Designing a minibinder against UPF0213 protein XC_1086

The target is UPF0213 protein XC_1086 from Xanthomonas campestris pv. campestris.

Target sequence: MDAPKPWHLYLLLCRNGSYYAGITNDLERRFQAHLRGTGARYTRANPPLQVLASHPYPDRATASRAEWLLKQQPRARKLAWLQAQGLLPAESRPDDTPLTPA

Starting binder: SPVREVIELPDGLRAVLIYDSNGNVRVYIYDKNGRRLSEGMARASSLRDARIYAREVIDAYLRVRQ

Here is the predicted structure of the unmutated complex.
Amino acid sequence: MDAPKPWHLYLLLCRNGSYYAGITNDLERRFQAHLRGTGARYTRANPPLQVLASHPYPDRATASRAEWLLKQQPRARKLAWLQAQGLLPAESRPDDTPLTPA
Amino acid sequence: SPVREVIELPDGLRAVLIYDSNGNVRVYIYDKNGRRLSEGMARASSLRDARIYAREVIDAYLRVRQ
Repeated sequence: MDAPKPWHLYLLLCRNGSYYAGITNDLERRFQAHLRGTGARYTRANPPLQVLASHPYPDRATASRAEWLLKQQPRARKLAWLQAQGLLPAESRPDDTPLTPA
Repeated sequence: SPVREVIELPDGLRAVLIYDSNGNVRVYIYDKNGRRLSEGMARASSLRDARIYAREVIDAYLRVRQ
């Protein structure tokens, strides 16, 4: 029996300056879907630029609750709220090459 | 091998642009301690376009940071 995949709550900054919040168990795949216009109606009209923050949760239900709480925060507090949950996950560790050669 | 560029930013922040031969672009923003703050992904047909994307990511991040 495999351990359940963590679900991530994430916050995107879109090209028009807006935020988009969502949950996923595969952040890179989800971001690519947003770029292709298949991720959400909103991000099809307002393409994503970057992931500003994310946080892992043990399951979808927990991530969904956190998403609901994040969406209740005023825009000015959304980023700080999510960042207080933790750092961006290290899922992109293979893509996190050194800044300069040692 | 991919092109990698480091861009120094205010307050000890750094951006790293990575552009590979398949046209994939990654832009990471790090704080002064090396903690990853942001991640952008895109496709670009040239290094020039990849650099334009990187600047867009950086400018947008600095605007919402404060």

All structures and binding outcomes here come from computation, and none has been measured.

1. What does E39R/M41V do to the starting binder? On its fourth strand, E39 pairs backbone to backbone with target V51, while M41 rests against target E28 and F31. Result: Predicted affinity decreases sharply, and the starting design remains the incumbent. The candidate cannot be placed reliably on the target. Valine may lack methionine's reach, but arginine could also be responsible.

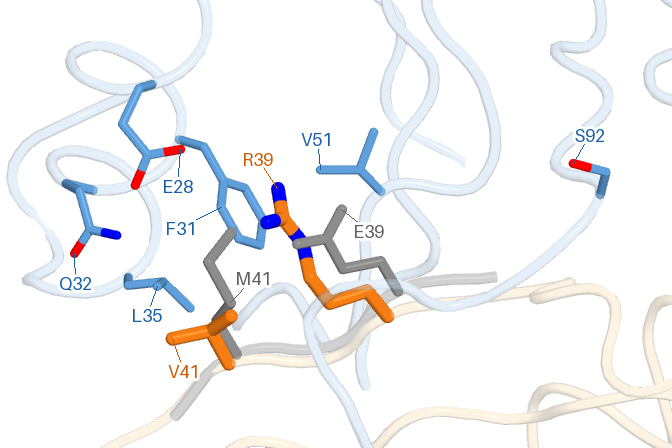
Changes E39R/M41V near target E28, F31 and V51, with old side chains gray, new ones orange and target residues blue. Here and below, any dashes link polar atoms that lie close in one sampled model; some don't hold up in repeat predictions, and the text doesn't count them.

2. How does V3I/E39I fare? Binder V3, on the first strand, has no consistent partner, and E39 holds target V51 through its backbone. Result: The pair is predicted to improve binding and becomes the incumbent. I39 keeps the backbone hydrogen bond and adds nonpolar contact with V51, while I3 stays unengaged. The binder shifts, letting its R35 and Y61 hydrogen-bond to target Q83. Hydrophobic contact at position 39 is the likelier cause, though neither change is tested alone.

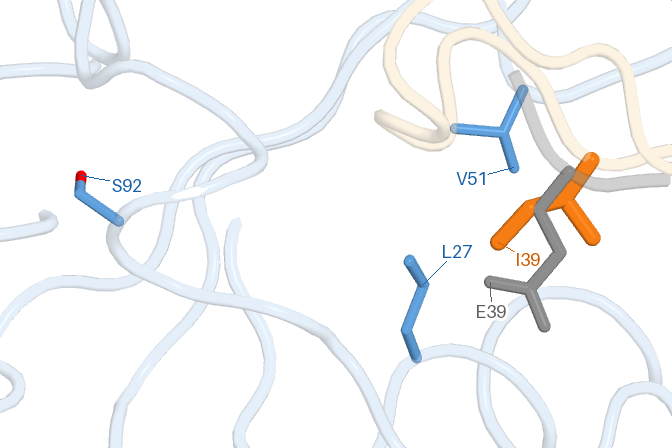
E39I beside target L27, V51 and S92.

3. What follows from S38H/V57Y? Binder S38, on the fourth strand, hydrogen-bonds to target Q50 and the V51 backbone and touches L52. Binder V57, in the helix, lies against target L49 and Q50. Result: This candidate is expected to be a far weaker binder and is dropped. No dependable bound arrangement emerges. Both replacements are larger, so crowding around Q50 is plausible.

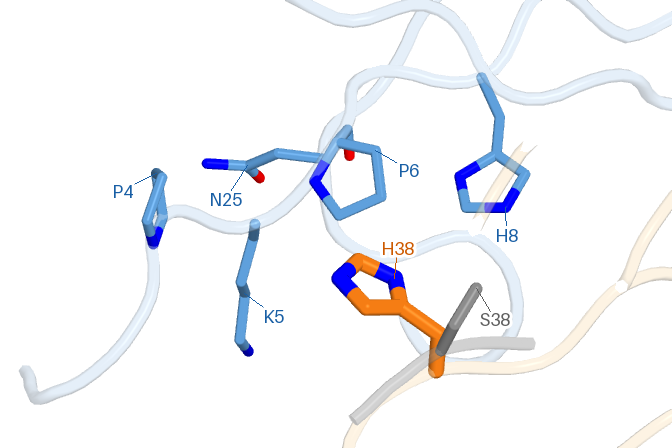
S38H, with the old binder overlaid on the new pose, near target P4, K5, P6, H8 and N25.

4. What happens with Y61F, which removes a hydroxyl from the binder's helix? Y61 hydrogen-bonds to target Q83. Result: Predicted affinity is essentially unchanged, and the incumbent stays. F61 loses that bond and only grazes target Q50 and L52. The binder repositions and its V64 meets target L79, which may compensate.

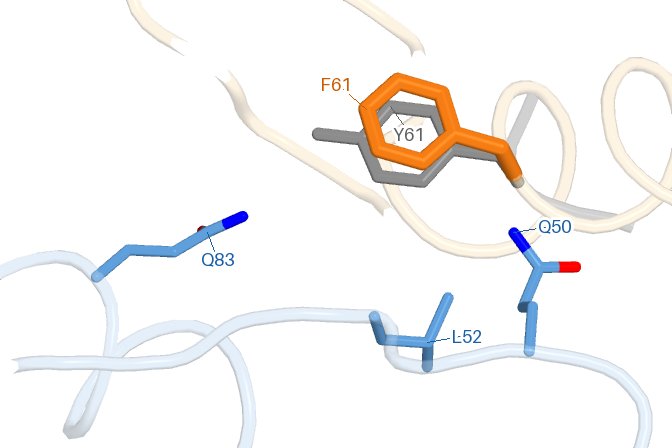
Y61F among target Q50, L52 and Q83.

5. And the combination I39L/Y61F? Binder I39 meets target V51 through both backbone and side chain, and Y61 bonds to target Q83. Result: Predicted affinity probably decreases, so neither change is kept. L39 reaches target L27, F31 and V51, but binder positions 35 and 61 both lose their bonds to Q83, and binder Y53 loosens from target L49. Those losses may outweigh the added hydrophobic contact.

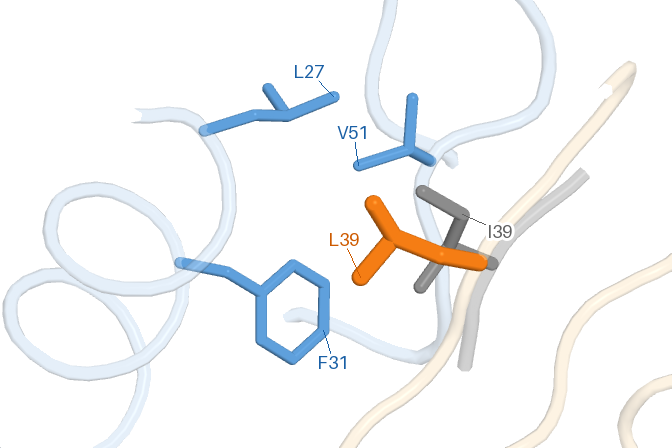
I39L with target L27, F31 and V51.

6. How does the binder's fourth strand respond to two aromatics, L37W/A42Y? L37 only brushes target V51, L52 and A53, as A42 does target L35. Result: The changes are predicted to impair binding severely and are discarded. The candidate has no well-defined placement, leaving no contacts to interpret. One or both rings may be too bulky.

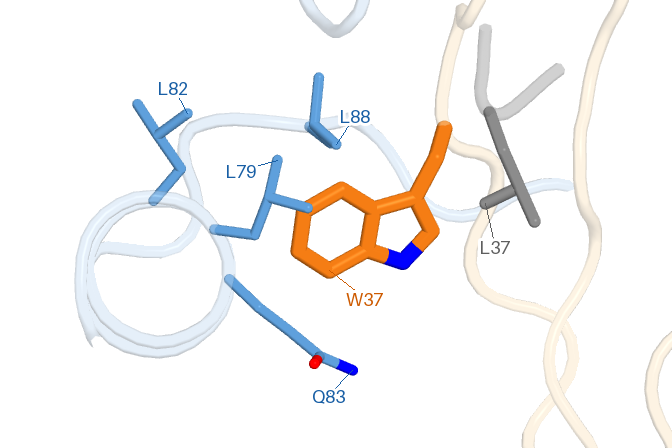
L37W with target L79, L82, Q83 and L88.

7. What about Y53N, in the binder's helix? Y53 leans on target L49 and hydrogen-bonds to its backbone. Result: A much weaker binder is expected, and Y53 stays. The modelled complex becomes uncertain. Asparagine can form hydrogen bonds, but presumably lacks the length and ring surface to replace tyrosine here.

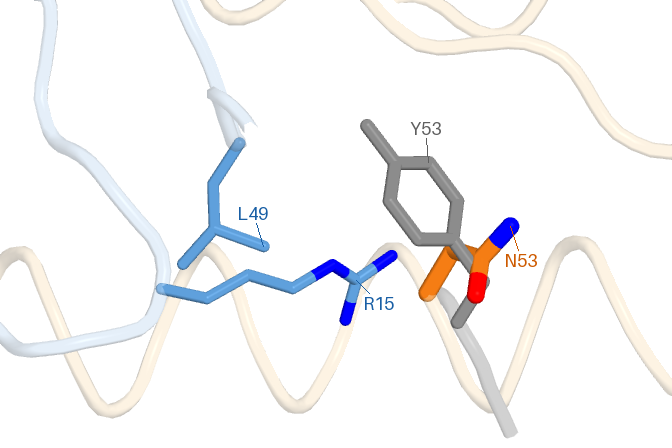
Y53N with target R15 and L49.

8. What if two binder hydroxyls go together, in S38V/Y53F? S38 bonds to target Q50 and V51, and Y53 to the backbone of target L49. Result: Predicted affinity decreases steeply, and the incumbent stands. V38 sits against target Q50 and L52 without serine's bonds, while F53 only skims target R15 and L49. Lost hydrogen bonds are a likely cause, though this candidate alone cannot say which matter.

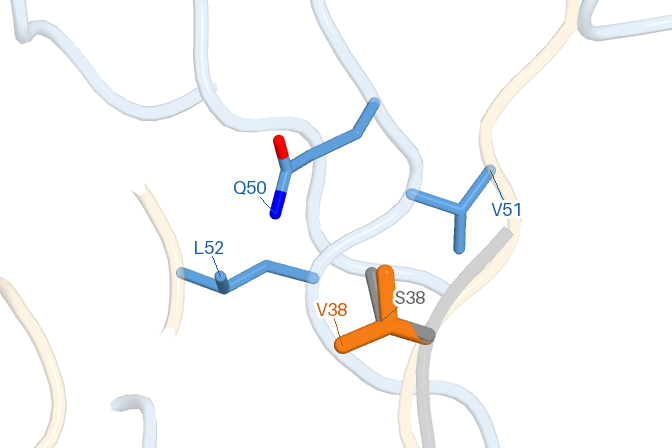
S38V beside target Q50, V51 and L52.

9. Where does G40S/A54F lead? Binder G40, on the fourth strand, lightly touches target F31, L49 and Q50, while helical A54 has no regular target partner. Result: The pair is predicted to impair binding greatly and is set aside. S40 bonds to the L49 backbone and contacts Q50, and F54 finds no partner. The binder moves, and its Y53 no longer nestles against L49. Added volume at either position may disturb how strand and helix fit together.

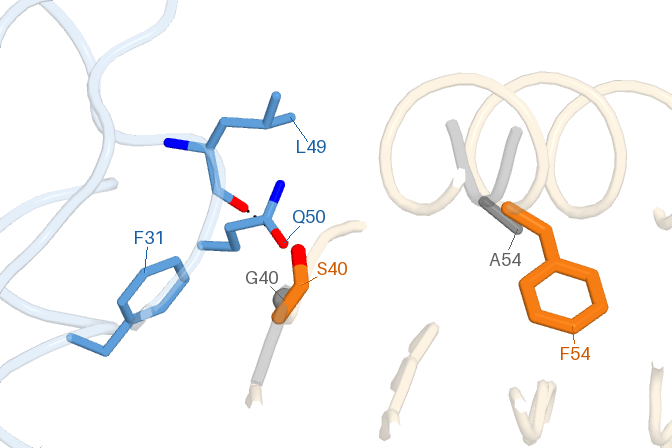
G40S/A54F near target F31, L49 and Q50.

10. What does S38V do alone? Binder S38 offers hydrogen bonds to target Q50 and V51 and touches L52. Result: Predicted affinity holds about level, and serine is retained. In a shifted pose, V38 lies against Q50 and L52, so nonpolar contact may offset the missing bonds. This points to Y53F, alone or in combination, as the source of candidate 8's loss.

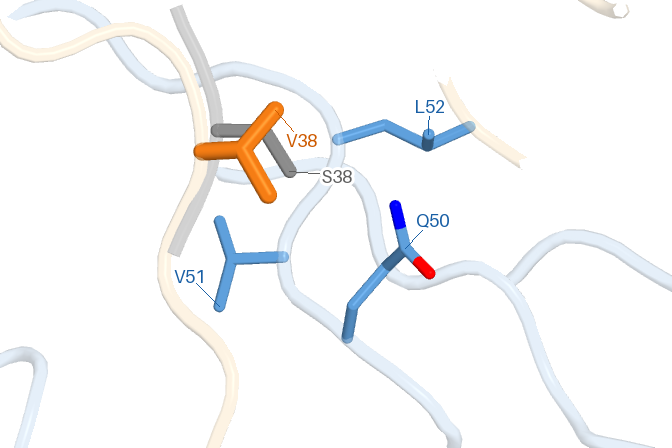
S38V with target Q50, V51 and L52.

11. How does R4Q/Y61T compare? Binder R4, on the first strand, grazes target L99 and T100, and Y61 bonds to target Q83. Result: This candidate is expected to be a weaker binder and is not adopted. Q4 makes no lasting contact, and T61 bonds to target Q50 instead. The binder shifts, and its R35 also releases Q83. Losing Q83 may contribute, but candidate 4 tolerates that, and R4Q could share the blame.

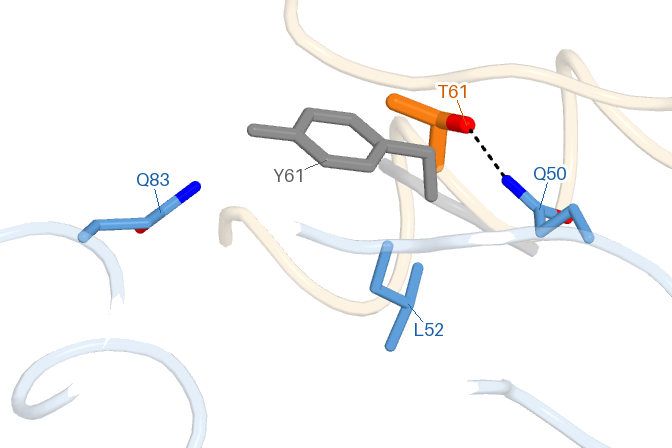
Y61T among target Q50, L52 and Q83.

12. What comes of I39L/A60G? Binder I39 pairs with and rests on target V51, while helical A60 faintly touches target L13, L49 and Q50. Result: Predicted affinity increases, making this the incumbent. L39 keeps only the backbone bond, G60 brushes L13 and Q50, and binder E56 and V57 lose contact with L49. The contacts do not explain the gain, and neither change can be credited separately.

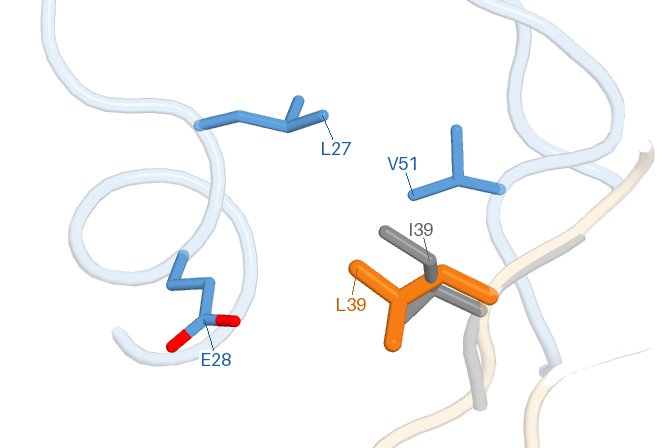
I39L beside target L27, E28 and V51.

13. What does Y61F do in this new background? Binder Y61 still hydrogen-bonds to target Q83. Result: Here the change is predicted to impair binding, so tyrosine stays. F61 hardly reaches target Q50 and L52, the pose moves, and binder S38 loses contact with L52. Given candidate 4, the hydroxyl's value seems to depend on how the rest of the binder settles.

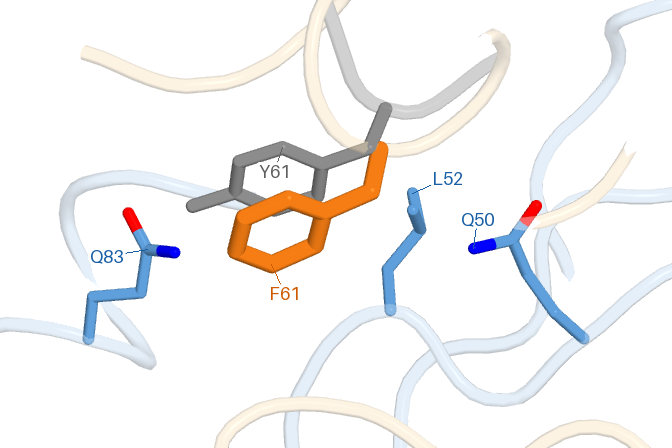
Y61F near target Q50, L52 and Q83.

14. What is the effect of I7Y/Y28D? Binder I7, on the first strand, has no stable target contact, and Y28, on the third, just brushes target E28. Result: Predicted binding is much the same, and the incumbent remains. Neither new residue engages the target steadily, although binder R4 gains bonds to target P98 and T100 as the pose shifts. Both changed positions appear peripheral.

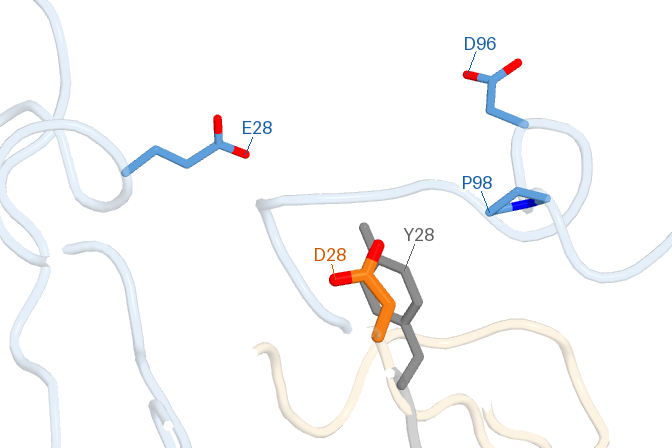
Y28D with target E28, D96 and P98.

15. What happens when V64A trims a side chain near the end of the binder's helix? V64 sits against target L13 and L52. Result: The candidate is expected to be a stronger binder and takes over as incumbent. A64 keeps only the L52 contact, and the pose adjusts. Alanine favors helices more than valine does, and its smaller size may let this helix seat more comfortably.

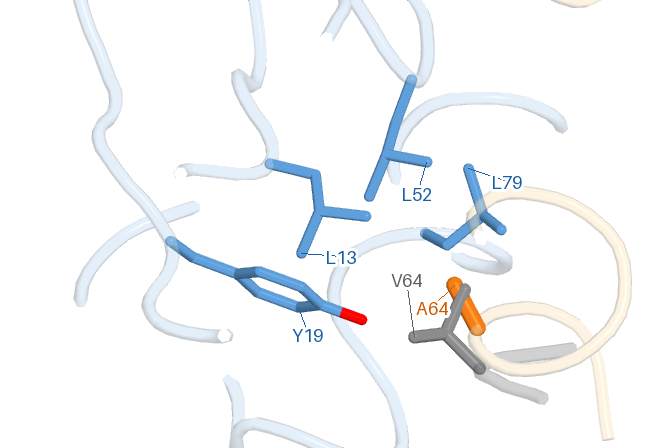
V64A among target L13, Y19, L52 and L79.

16. How does G34Y/L39Y turn out? Binder G34, in a loop, has no persistent partner, and L39 pairs with the backbone of target V51. Result: Predicted affinity scarcely moves, and neither change is carried forward. Y34 meets target R93 and P94, while Y39 keeps the backbone bond and lies against target L27 and V51. Binder R35 loses its bond to target Q83, perhaps cancelling these gains.

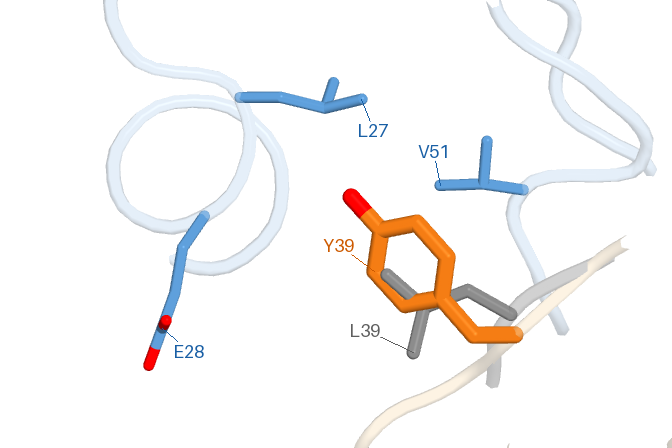
L39Y beside target L27, E28 and V51.

The best design overall is candidate 15, which carries V3I/E39L/A60G/V64A relative to the start. Its interface is confidently modelled, and it is expected to be a far stronger binder than the starting design.

Final binder: SPIREVIELPDGLRAVLIYDSNGNVRVYIYDKNGRRLSLGMARASSLRDARIYAREVIDGYLRARQ

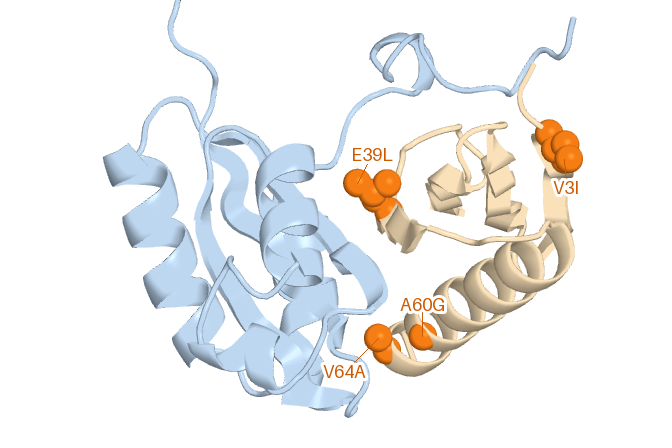
The whole final complex, with the target pale blue, the binder pale orange and side chains that differ from the start as orange spheres.

What, then, does this target want? The predictions favor a binder strand paired with target V51, with an uncharged, largely hydrophobic residue at position 39. Along that strand, position 38 takes a compact serine or valine, and the long M41 covers target E28, F31 and Q32. In the binder's helix, Y53 appears to need both ring and hydroxyl to hold target L49, tyrosine is the safest choice at 61 for reaching target Q83, and alanine is preferred to valine at 64, beside target L52. Salt bridges from binder R26 to target E28 and binder E56 to target R15, and binder R35's bond to Q83, complete the modelled interface, though none of these residues is varied.

The predictions argue against replacing Y53 and against adding bulk around binder positions 37, 38, 40, 42, 54 and 57, although those enlargements are tested only in pairs. Extra contacts alone do not reliably raise predicted affinity.